# Lecture Notes: Designing a Minibinder against Beta-Lactamase

The target is a beta-lactamase from Actinomycetes, and the sequence shown may be one domain of it.

Target sequence: MPSMKRRTALKLGLGTAGVATAAGVGYGVANAEDADTPEITNAKDAAKQIARIFERESSRAGGTWHAHITVADDDGSLITAVDKASDTKVEAMSTNKLPVAVNVLTKVDSGKISLANKMRVEDPYIVWDGDGTIPYDGSYPSEISLGHTLALLLSISEDTSSRLCSQVTTAKDINEYLTSLGYKETQVEPVPDTDRWYLGTTSAKEMHDFWQRLIGVELVKQESTEYLLKILRSAEAFPDGIRHKLTTPERMQVATKAGWSEQWRNEVGLIHNKAGVPVIAFSMFASSEDNQDDYSPNHPLVNARSRMGRKFFDIAQRLDGSAKLRMESDEVQKEYNPGRG

Starting binder sequence: GLEEILEAIRERFEAKLPDLTEKSKERFRKNMEIAINAFREIVEEYGAIEDEEDRERLTRVFLLSLIIGINALLRKILKEEGLLSEEDARPGI

Backbone model:
Amino acid sequence: MPSMKRRTALKLGLGTAGVATAAGVGYGVANAEDADTPEITNAKDAAKQIARIFERESSRAGGTWHAHITVADDDGSLITAVDKASDTKVEAMSTNKLPVAVNVLTKVDSGKISLANKMRVEDPYIVWDGDGTIPYDGSYPSEISLGHTLALLLSISEDTSSRLCSQVTTAKDINEYLTSLGYKETQVEPVPDTDRWYLGTTSAKEMHDFWQRLIGVELVKQESTEYLLKILRSAEAFPDGIRHKLTTPERMQVATKAGWSEQWRNEVGLIHNKAGVPVIAFSMFASSEDNQDDYSPNHPLVNARSRMGRKFFDIAQRLDGSAKLRMESDEVQKEYNPGRG
Amino acid sequence: GLEEILEAIRERFEAKLPDLTEKSKERFRKNMEIAINAFREIVEEYGAIEDEEDRERLTRVFLLSLIIGINALLRKILKEEGLLSEEDARPGI
């Protein structure tokens, strides 16, 4: 088809083949030219392509980027694709909800607490006008399980759930745990005279390392690791950024945790191949003075992640990799039951 | 349908603006409409998804994303006007 203006091409797609136009907007269908690109069949070439895509998309979006992105080779070793200002301390925003959840799960693993434990949903814990839905769903005062609390904390970044976790852990426990793992930049910020926390800081490299240790089953037992991955890969979880241009089956191959504030748009996670091997790991922290009121998926820094995510996902499906823990998408759906809504 | 849901969202957030300055209310309304329009564009893109169940799931999840994004904007403005407690004013509780 001869070239046309992008908007006109979309109209023609609707008029002649709506399916083709939808596919052309990157909804689960590879661009024909991308499909004809010389095939990436090894991690080294994948890493080079990922680096080119990252540089193009981050430059297009503007802002200041801190990133660490790796590709797993067939022997499980990591090849660095992107390493940009990755040791610099950054505002973690909600990306630190994963370290919080992992700290809680160390206590579940030891038998000190259980996912069935009841968490009190009541006024001191409610975060009005934060992320999540608990203040608005009419359910409180109530009780929810610890497992439900962690699912909300990670799938929709529920801020009330973060505060509920202070019923079972403390800022002190979280930070001692993170220090014991050797982290210097990754910490929560204690709220004075309480056991609670603000989400604090990290670095792109430390958060990437944390996710690698998680999937290496080095942080919590395999059962707890699988529980977290099912939440992070849920079809019901936030589809912004990396997951935005993916179909539901493709999103279930991607584990992510995003974070945001006025200037920050952050995302950390893993892209699995169909065999359930996490072949790409990404840790991206971007900030800008521009567009601070835009919390939509159309924010330039978020759009950059969306375009990266489409292309990184397609690359990941060409890689075999190797991993200690493999989790195919049907295991995610069975246990989490994401189709219930 | 969709437009009725979006109007209910507008009404809910309007009811939460009582103590903001008129300048902050205008800023909030403008950016809430930008977010609503972005969501409407996403729902239009999903109209081409063949699997009705997948289309409905994605629409529901992006609707949640819209609500959370409008909340984040409101929190930012409340923070700037000094209407949050010190603990609530910090992002990422």
């Amino acid at each position: 088809m001869p070239s046309m203006k992008r908007r006109t091409a979309l109209k023609l797609g609707l008029g002649t083949a709506g399916v083709a136009t939808a596919a052309g907007v990157g909804y689960g269908v590879a661009n024909a030219e991308d499909a004809d690109t010389p095939e990436i069949t090894n991690a080294k070439d994948a890493a080079k392509q990922i680096a080119r895509i990252f540089e193009r998309e981050s430059s297009r979006a503007g802002g200041t980027w801190h990133a660490h992105i790796t590709v797993a080779d067939d022997d499980g070793s990591l090849i660095t694709a992107v390493d940009k200002a990755s040791d610099t301390k950054v505002e973690a925003m909600s990306t630190n909800k994963l370290p919080v959840a992992v700290n809680v799960l160390t206590k579940v693993d030891s038998g000190k607490i259980s996912l069935a434990n009841k968490m009190r949903v009541e006024d001191p814990y409610i975060v009005w006008d934060g992320d999540g839905t608990i203040p608005y769903d009419g359910s409180y005062p109530s009780e929810i399980s610890l497992g439900h609390t962690l699912a909300l904390l990670l799938s929709i970044s529920e801020d009330t759930s973060s505060r509920l976790c202070s019923q079972v852990t403390t800022a002190k426990d979280i930070n001692e745990y993170l220090t014991s793992l050797g982290y210097k930049e990754t910490q929560v910020e204690p709220v004075p005279d309480t056991d609670r926390w603000y989400l604090g800081t990290t670095s792109a490299k430390e958060m990437h390392d944390f996710w690698q240790r998680l999937i290496g089953v080095e942080l919590v037992k395999q059962e707890s690791t699988e529980y977290l991955l099912k939440i992070l890969r849920s079809a019901e979880a936030f589809p912004d950024g990396i997951r935005h241009k993916l179909t539901t089956p493709e999103r279930m191959q991607v584990a992510t945790k995003a974070g945001w504030s006025e200037q920050w748009r952050n995302e950390v996670g893993l892209i699995h191949n169909k065999a359930g091997v996490p072949v790409i790991a990404f840790s991206m922290f971007a900030s800008s003075e521009d567009n601070q009121d835009d919390y939509s998926p159309n924010h330039p820094l978020v759009n950059a992640r969306s375009r990266m995510g489409r292309k990184f996902f397609d690359i990941a499906q060409r890689l075999d990799g190797s991993a200690k823990l493999r989790m195919e998408s049907d295991e995610v759906q069975k246990e989490y039951n994401p189709g219930r809504g | 349908g969709l437009e009725e849901i979006l109007e209910a969202i507008r009404e809910r957030f309007e009811a939460k603006l009582p103590d903001l300055t008129e300048k902050s209310k205008e800023r909030f309304r403008k950016n809430m409409e930008i977010a609503i329009n972005a969501f409407r564009e996403i729902v239009e893109e999903y109209g081409a998804i063949e699997d009705e169940e997948d289309r409905e799931r994605l629409t529901r999840v992006f609707l949640l994303s819209l609500i959370i994004g409008i909340n984040a904007l409101l929190r930012k403005i409340l923070k700037e006007e000094g209407l949050l407690s010190e603990e609530d004013a910090r992002p990422g509780i």

Structures and outcomes alike are computed with a prediction model, not measured, and real binding may differ.

## The C-terminal loop and helices 2 and 3

Trial 1 makes the mutation Gly92His in the binder's C-terminal loop. Gly92 has no side chain to offer, but its backbone hydrogen-bonds with the backbone of the target's Leu199. With Gly92His in place, binding to the target is predicted to be about the same as for the running best, which stays the starting design. The pose shifts, the Leu199 hydrogen bond goes, and His92 only grazes the target's Gly130. Perhaps that one hydrogen bond counts for little here, though the contacts do not settle it.

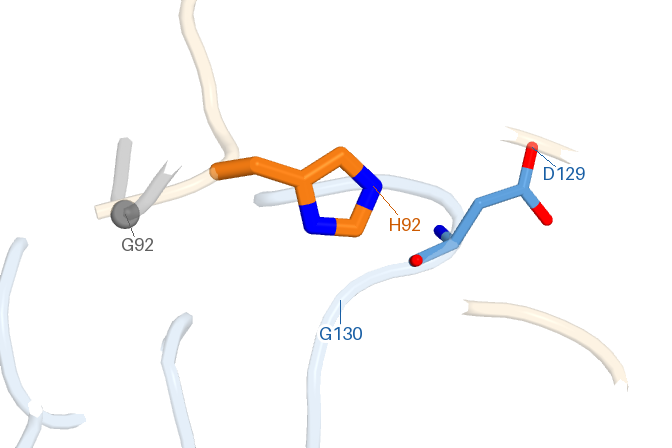
Close-up of Gly92His, with the old binder laid onto the new pose: old side chain gray, new one orange, and the target's Asp129 and Gly130 blue. Throughout, dashed lines are the polar contacts of just the one model drawn; the text follows the consensus of the predictions, so the two can differ.

Trial 2 pairs Ile49Leu, in the loop between helices 2 and 3, with Leu73Met on helix 3. Ile49 rests on the target's Tyr27, and Leu73 covers the target's Asp293 and Tyr295. The Ile49Leu, Leu73Met mutant should bind the target far less avidly than the running best, which is kept. The model no longer places the binder dependably, so there are no new contacts to interpret. Both swaps exchange one hydrophobic side chain for another, so simple chemistry does not explain so large a predicted drop, nor say which mutation matters.

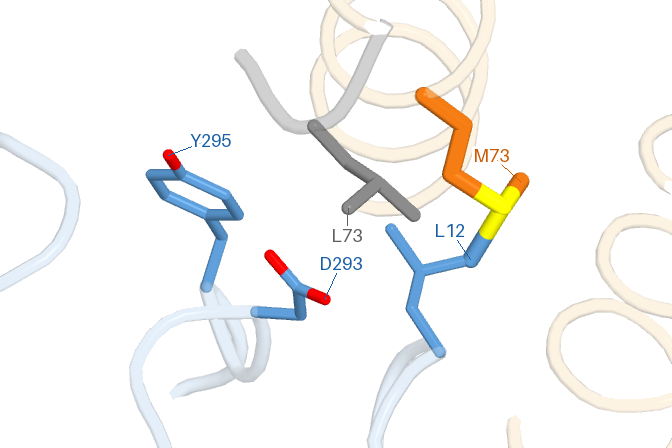
Close-up of Leu73Met, with the target's Leu12, Asp293 and Tyr295.

Trial 3 turns to Arg75Tyr on helix 3. Arg75 lies against the target's Asp129, a positive side chain beside a negative one. What is modeled in this case is Arg75Tyr, and it appears to impair binding to the target; the running best is unchanged. Tyr75 still touches Asp129, but the pose shifts. The binder's Lys79 loses its salt bridge to the target's Glu262, and Glu87 loses the one to Arg163, while Lys76 gains a hydrogen bond to the backbone of Gln292. The likely cost is in lost charge pairing, at position 75 and beyond it.

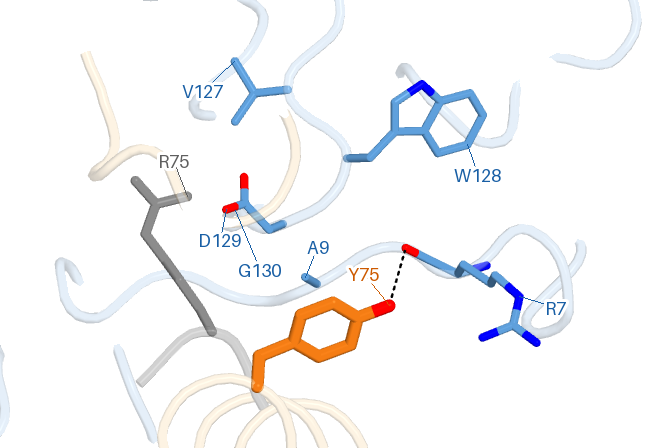
Close-up of Arg75Tyr, with the target's Arg7, Ala9, Val127, Trp128, Asp129 and Gly130.

## Helix 1 and its neighbors

Trial 4 makes Arg12Tyr on helix 1, where Arg12 has only marginal contact with the target's Tyr136. For Arg12Tyr, predicted binding to the target is steady, and the running best stays. Tyr12 makes the same slight contact, while the binder's Asn71 now rests against Asp129. A side chain that contributes so little before and after probably has little leverage.

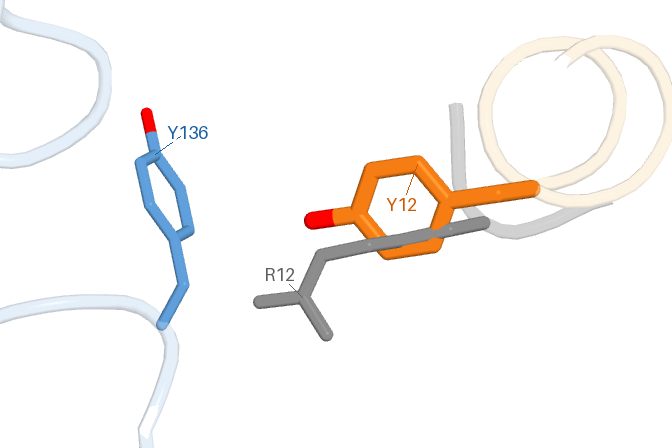
Close-up of Arg12Tyr, with the target's Tyr136.

Trial 5 combines Arg12Asp, Ala35Leu on helix 2 and Glu50Asp in the loop after it. The old residues each have one faint contact: Arg12 with the target's Tyr136, Ala35 with Ser296, Glu50 with Val19. In our computational screen, Arg12Asp, Ala35Leu, Glu50Asp was predicted to weaken binding greatly, so the running best is kept. Asp12 and Asp50 have no lasting contact, whereas Leu35 sits firmly against Tyr295 and Ser296, and the pose shifts. The bulkier Leu35 may contribute to that shift, but the three mutations cannot be separated. Added contact at one position does not guarantee a better design.

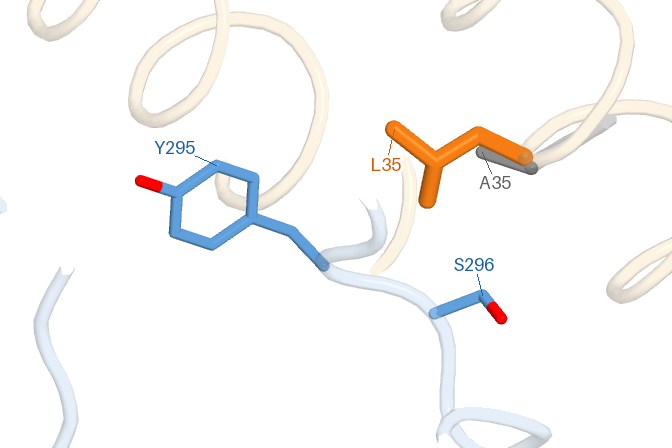
Close-up of Ala35Leu, with the old binder laid onto the new pose and the target's Tyr295 and Ser296.

Trial 6 joins Lys16Ala on helix 1 to Asn31Ala on helix 2. Lys16 lightly touches the target's Asp129 and Tyr136, and Asn31 rests on Asp293. In the event of Lys16Ala, Asn31Ala, affinity for the target will probably decrease, and the running best stands. Ala16 reaches nothing, Ala31 keeps only a trace of Asp293, and the binder's Lys76 loses its packing against Tyr295 as the pose shifts. Small, nonpolar alanine plausibly gives up both reach and polarity, but the pair does not show which loss matters more.

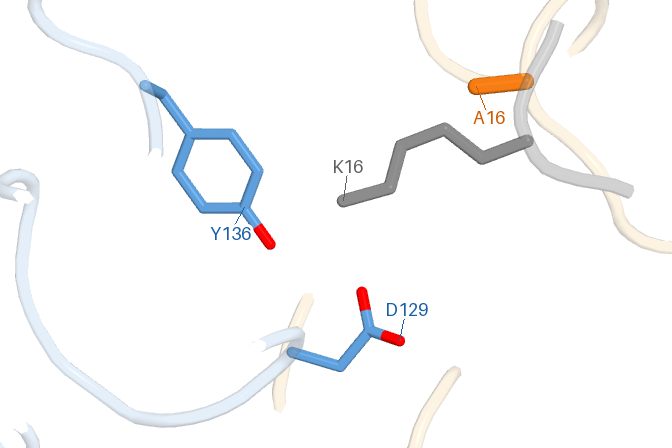
Close-up of Lys16Ala, with the target's Asp129 and Tyr136.

Trial 7 returns to helix 1 with Arg12Lys; Arg12 still has its marginal contact with the target's Tyr136. With Arg12Lys in place, binding to the target is predicted to be about the same as for the running best, which is retained. Lys12 has no steady contact, and the pose shifts. As with Tyr12, the likely reason is that little was at stake at this position.

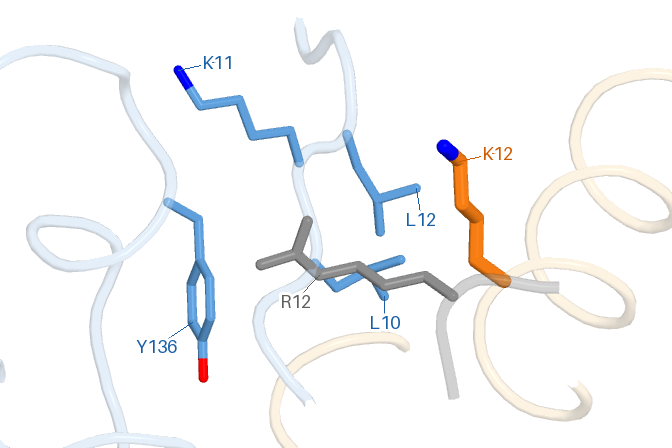
Close-up of Arg12Lys, with the target's Leu10, Lys11, Leu12 and Tyr136.

## Helix 3 and the C-terminal end

Trial 8 pairs Arg75Ile on helix 3 with Ile93Phe at the C-terminus. Arg75 lies against the target's Asp129. Ile93 nestles against Val127 and Arg163, and its backbone hydrogen-bonds to Ser162. The Arg75Ile, Ile93Phe mutant should bind the target just as the running best does, so nothing is carried forward. Ile75 still meets Asp129. Phe93 keeps Val127 and Arg163 and adds Asp159, Ser162, Trp197 and Leu199, with a backbone hydrogen bond to Trp197 replacing the old one. The pose shifts, and Lys79 loses its salt bridge to Glu262. The larger aromatic ring may offset what is lost elsewhere, including the charge at position 75, but the pair leaves this open.

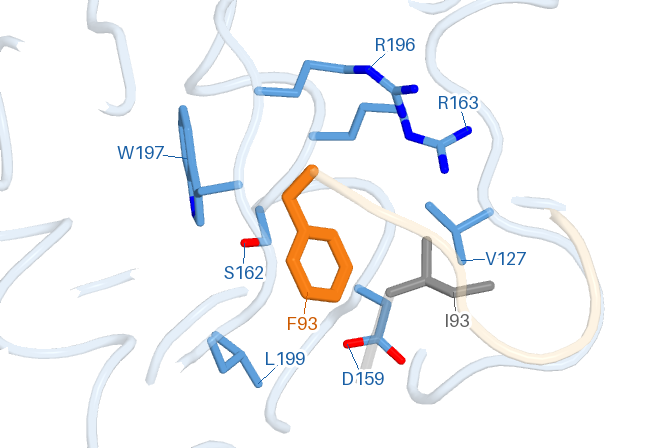
Close-up of Ile93Phe, with the old binder laid onto the new pose and the target's Val127, Asp159, Ser162, Arg163, Arg196, Trp197 and Leu199.

Trial 9 is Leu78Lys on helix 3. Leu78 is hydrophobic and only brushes the target's Asp129. What is modeled in this case is Leu78Lys, and it appears to enhance binding to the target; this design becomes the running best. Lys78 lies against Asp129 and forms a salt bridge with it, while Asn71 gains a hydrogen bond to the backbone of Gly130. A positive charge facing a negative one is the natural explanation, and here a single mutation isolates the effect.

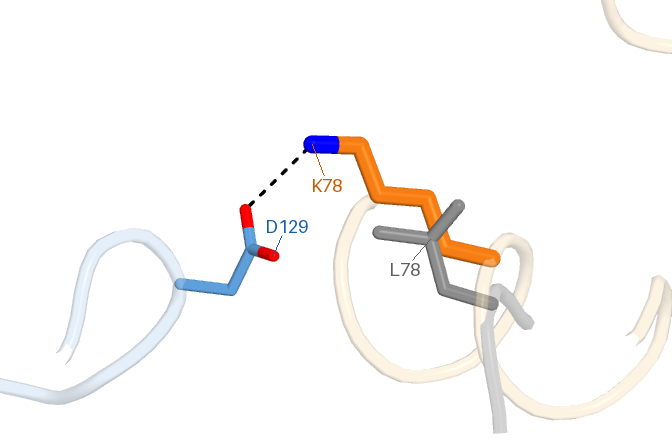
Close-up of Leu78Lys, with the target's Asp129.

Trial 10 is Phe62Val on helix 3. Phe62 spans the target's Pro239, His244 and Pro297. For Phe62Val, predicted binding to the target is lower, and the Lys78 design remains the running best. Val62 keeps only Pro239. The pose shifts, and Asn71 loses its hydrogen bond to Gly130, though Val61 gains contact with Phe238. Valine is smaller and has no ring, so it probably cannot cover the same nonpolar and aromatic surface.

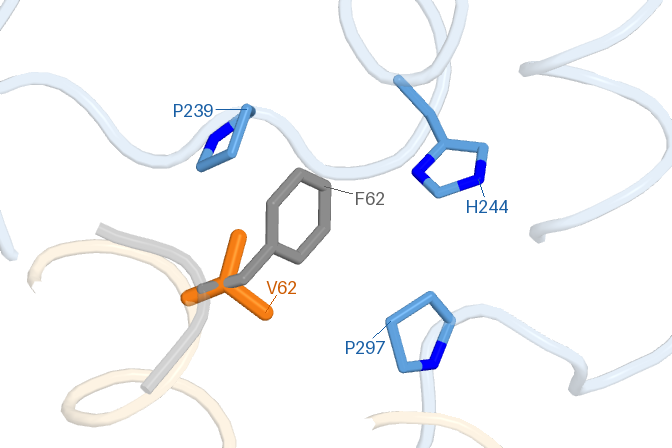
Close-up of Phe62Val, with the target's Pro239, His244 and Pro297.

Trial 11 combines Asp54Glu and Leu73Pro on helix 3 with Ser85Pro in the loop after it. Asp54 hydrogen-bonds to the target's Thr248, Leu73 covers Asp293 and Tyr295, and Ser85 touches nothing. In our computational screen, Asp54Glu, Leu73Pro, Ser85Pro was predicted to strengthen binding, and all three are carried forward. Glu54 keeps the Thr248 hydrogen bond, adds one to that residue's backbone and rests against it. Pro73 holds the same two residues, and Pro85 remains free of the target. The pose shifts, and Glu45 gains a hydrogen bond to His244 and a salt bridge to Lys245. Glutamate's extra length may help at position 54, but the credit cannot be divided.

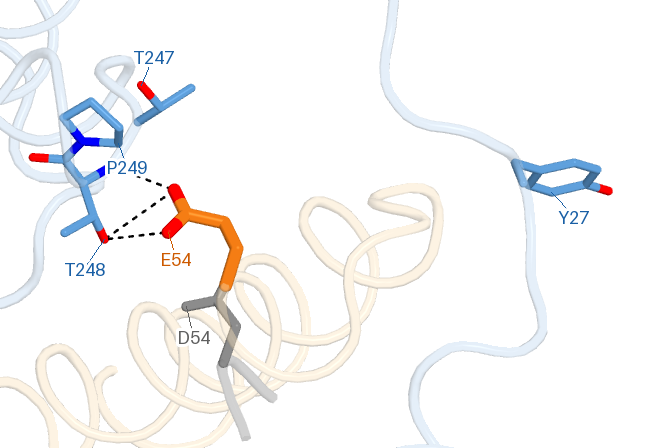
Close-up of Asp54Glu, with the target's Tyr27, Thr247, Thr248 and Pro249.

## From helix 1 to the start of helix 3

Trial 12 joins Leu2His on helix 1 to Glu53Lys and Leu58Ile on helix 3. Leu2 and Glu53 do not touch the target; Leu58 lightly meets Leu246, Thr248 and Arg251. In the event of Leu2His, Glu53Lys, Leu58Ile, affinity for the target will probably stay put, and so does the running best. His2 and Lys53 remain without contact, and Ile58 keeps slight touches on Thr248 and Arg251. The pose shifts: Glu45 loses its hydrogen bond to His244, while Asn71 gains one to the backbone of Asp129. Leucine and isoleucine are alike in size and polarity, which fits a small effect.

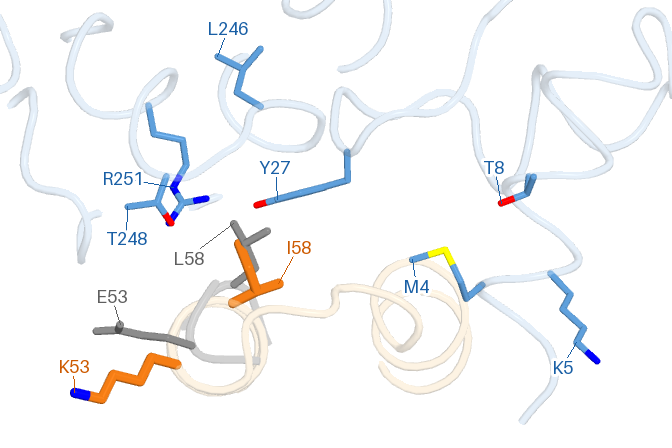
Close-up of Leu58Ile and Glu53Lys, with the target's Met4, Lys5, Thr8, Tyr27, Leu246, Thr248 and Arg251.

Trial 13 pairs Ile5Tyr on helix 1 with Glu52Asn on helix 3. Ile5 has no target contact, and Glu52 only skims the target's Arg6. With Ile5Tyr, Glu52Asn in place, binding to the target is predicted to be about the same as for the running best, which is kept. Neither new residue finds a steady contact. The pose shifts, Lys76 gains contact with Glu262, and Pro73 loses Asp293. Both positions probably lie too far out to matter much.

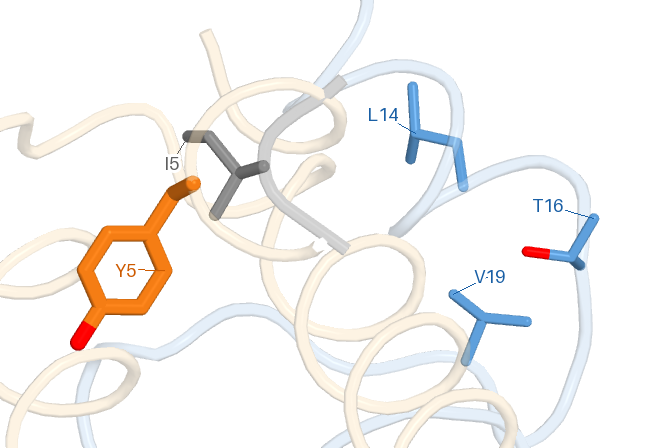
Close-up of Ile5Tyr, with the target's Leu14, Thr16 and Val19.

## Helices 2 and 3 once more

Trial 14 makes Met32Arg on helix 2 and Arg75Lys on helix 3. Met32 touches nothing on the target, and Arg75 lies against Asp129. The Met32Arg, Arg75Lys mutant should bind the target more avidly than the running best, and it takes that place. Arg32 also makes no contact, and Lys75 stays on Asp129 with its positive charge kept. Elsewhere, Glu54 gains a hydrogen bond to Tyr27 and Ile49 settles against the same residue, while Arg60 loses its salt bridge to Glu236. The contacts do not show which mutation brings the gain.

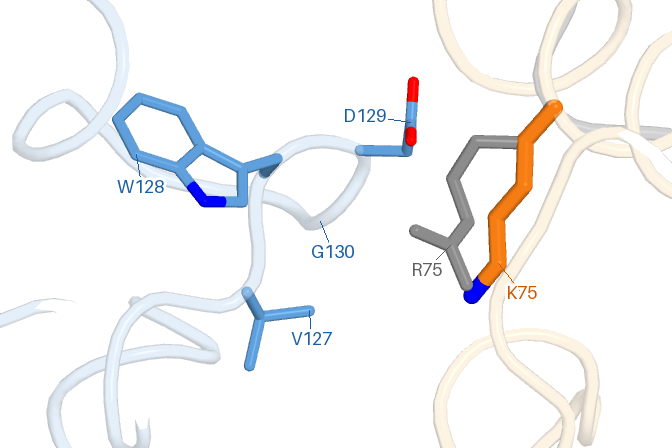
Close-up of Arg75Lys, with the target's Val127, Trp128, Asp129 and Gly130.

Trial 15 changes two neighbors on helix 3, Val61Trp and Phe62His. Val61 rests on the target's Pro239, and Phe62 covers Pro239, His244 and Pro297. What is modeled in this case is Val61Trp, Phe62His, and it appears to impair binding to the target, so the running best stands. Trp61 gains much: a hydrogen bond to the backbone of Ala235 and contact with Glu236, Ala237, Phe238 and Pro239. His62, however, keeps only Pro239, and Glu45 and Tyr46 lose their hydrogen bonds to His244. As with Val62, the smaller side chain at position 62 probably covers too little, though Trp61 may share the blame.

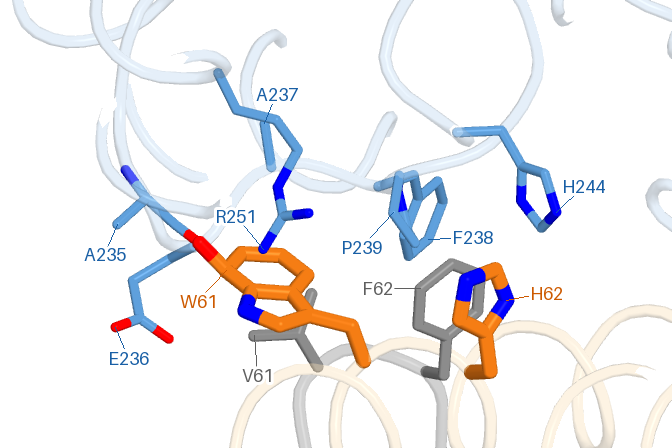
Close-up of Val61Trp and Phe62His, with the target's Ala235, Glu236, Ala237, Phe238, Pro239, His244 and Arg251.

The best design overall is the one from trial 14, carrying Met32Arg, Asp54Glu, Leu73Pro, Arg75Lys, Leu78Lys and Ser85Pro. Its binding is predicted to be far stronger than that of the starting design.

Final binder sequence: GLEEILEAIRERFEAKLPDLTEKSKERFRKNREIAINAFREIVEEYGAIEDEEERERLTRVFLLSLIIGINAPLKKIKKEEGLLPEEDARPGI

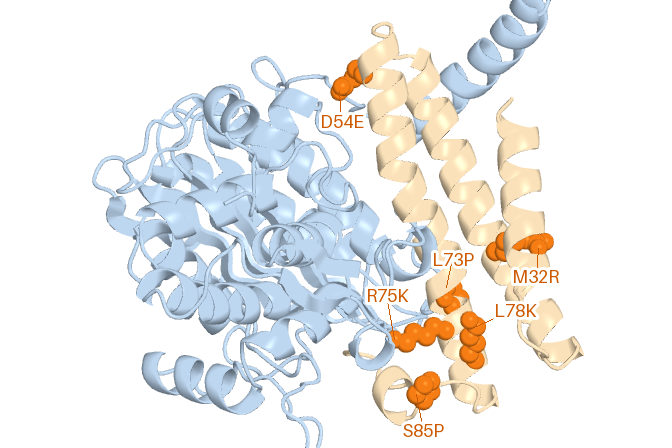
The whole final complex, target pale blue and binder pale orange, with the side chains that differ from the start as orange spheres.

## What this target wants from a binder

The predictions favor a helix 3 that matches the target's charges and fills its nonpolar patches. The clearest lesson is at position 78, where lysine alone, facing the target's Asp129, improves the design. Position 75 meets the same aspartate. Lysine and arginine both serve there, tyrosine does worse, and isoleucine holds level only alongside Phe93, so a positive side chain is the safer choice.

Position 62 calls for a large aromatic side chain against Pro239, His244 and Pro297. Valine alone is predicted to weaken binding, and histidine does no better in company with Trp61. Position 54 suits an acid that can hydrogen-bond to Thr248; glutamate appears in a better design, but never by itself. At position 73, proline is compatible with improvement, while methionine appears only in a pair that fares very badly.

In the C-terminal loop, Glu87 and Asp88 pair with the target's Arg163, and Arg90 with Glu189. These residues were never mutated, but their charges are sensible ones to keep. Position 12 accepts tyrosine or lysine with little predicted change, so it offers little to gain.

What to avoid is shrinking Phe62, placing tyrosine at position 75, and trimming Lys16 and Asn31 to alanine together. Nor should new contacts be trusted by themselves: Leu35 and Trp61 both gain them in designs predicted to bind more weakly.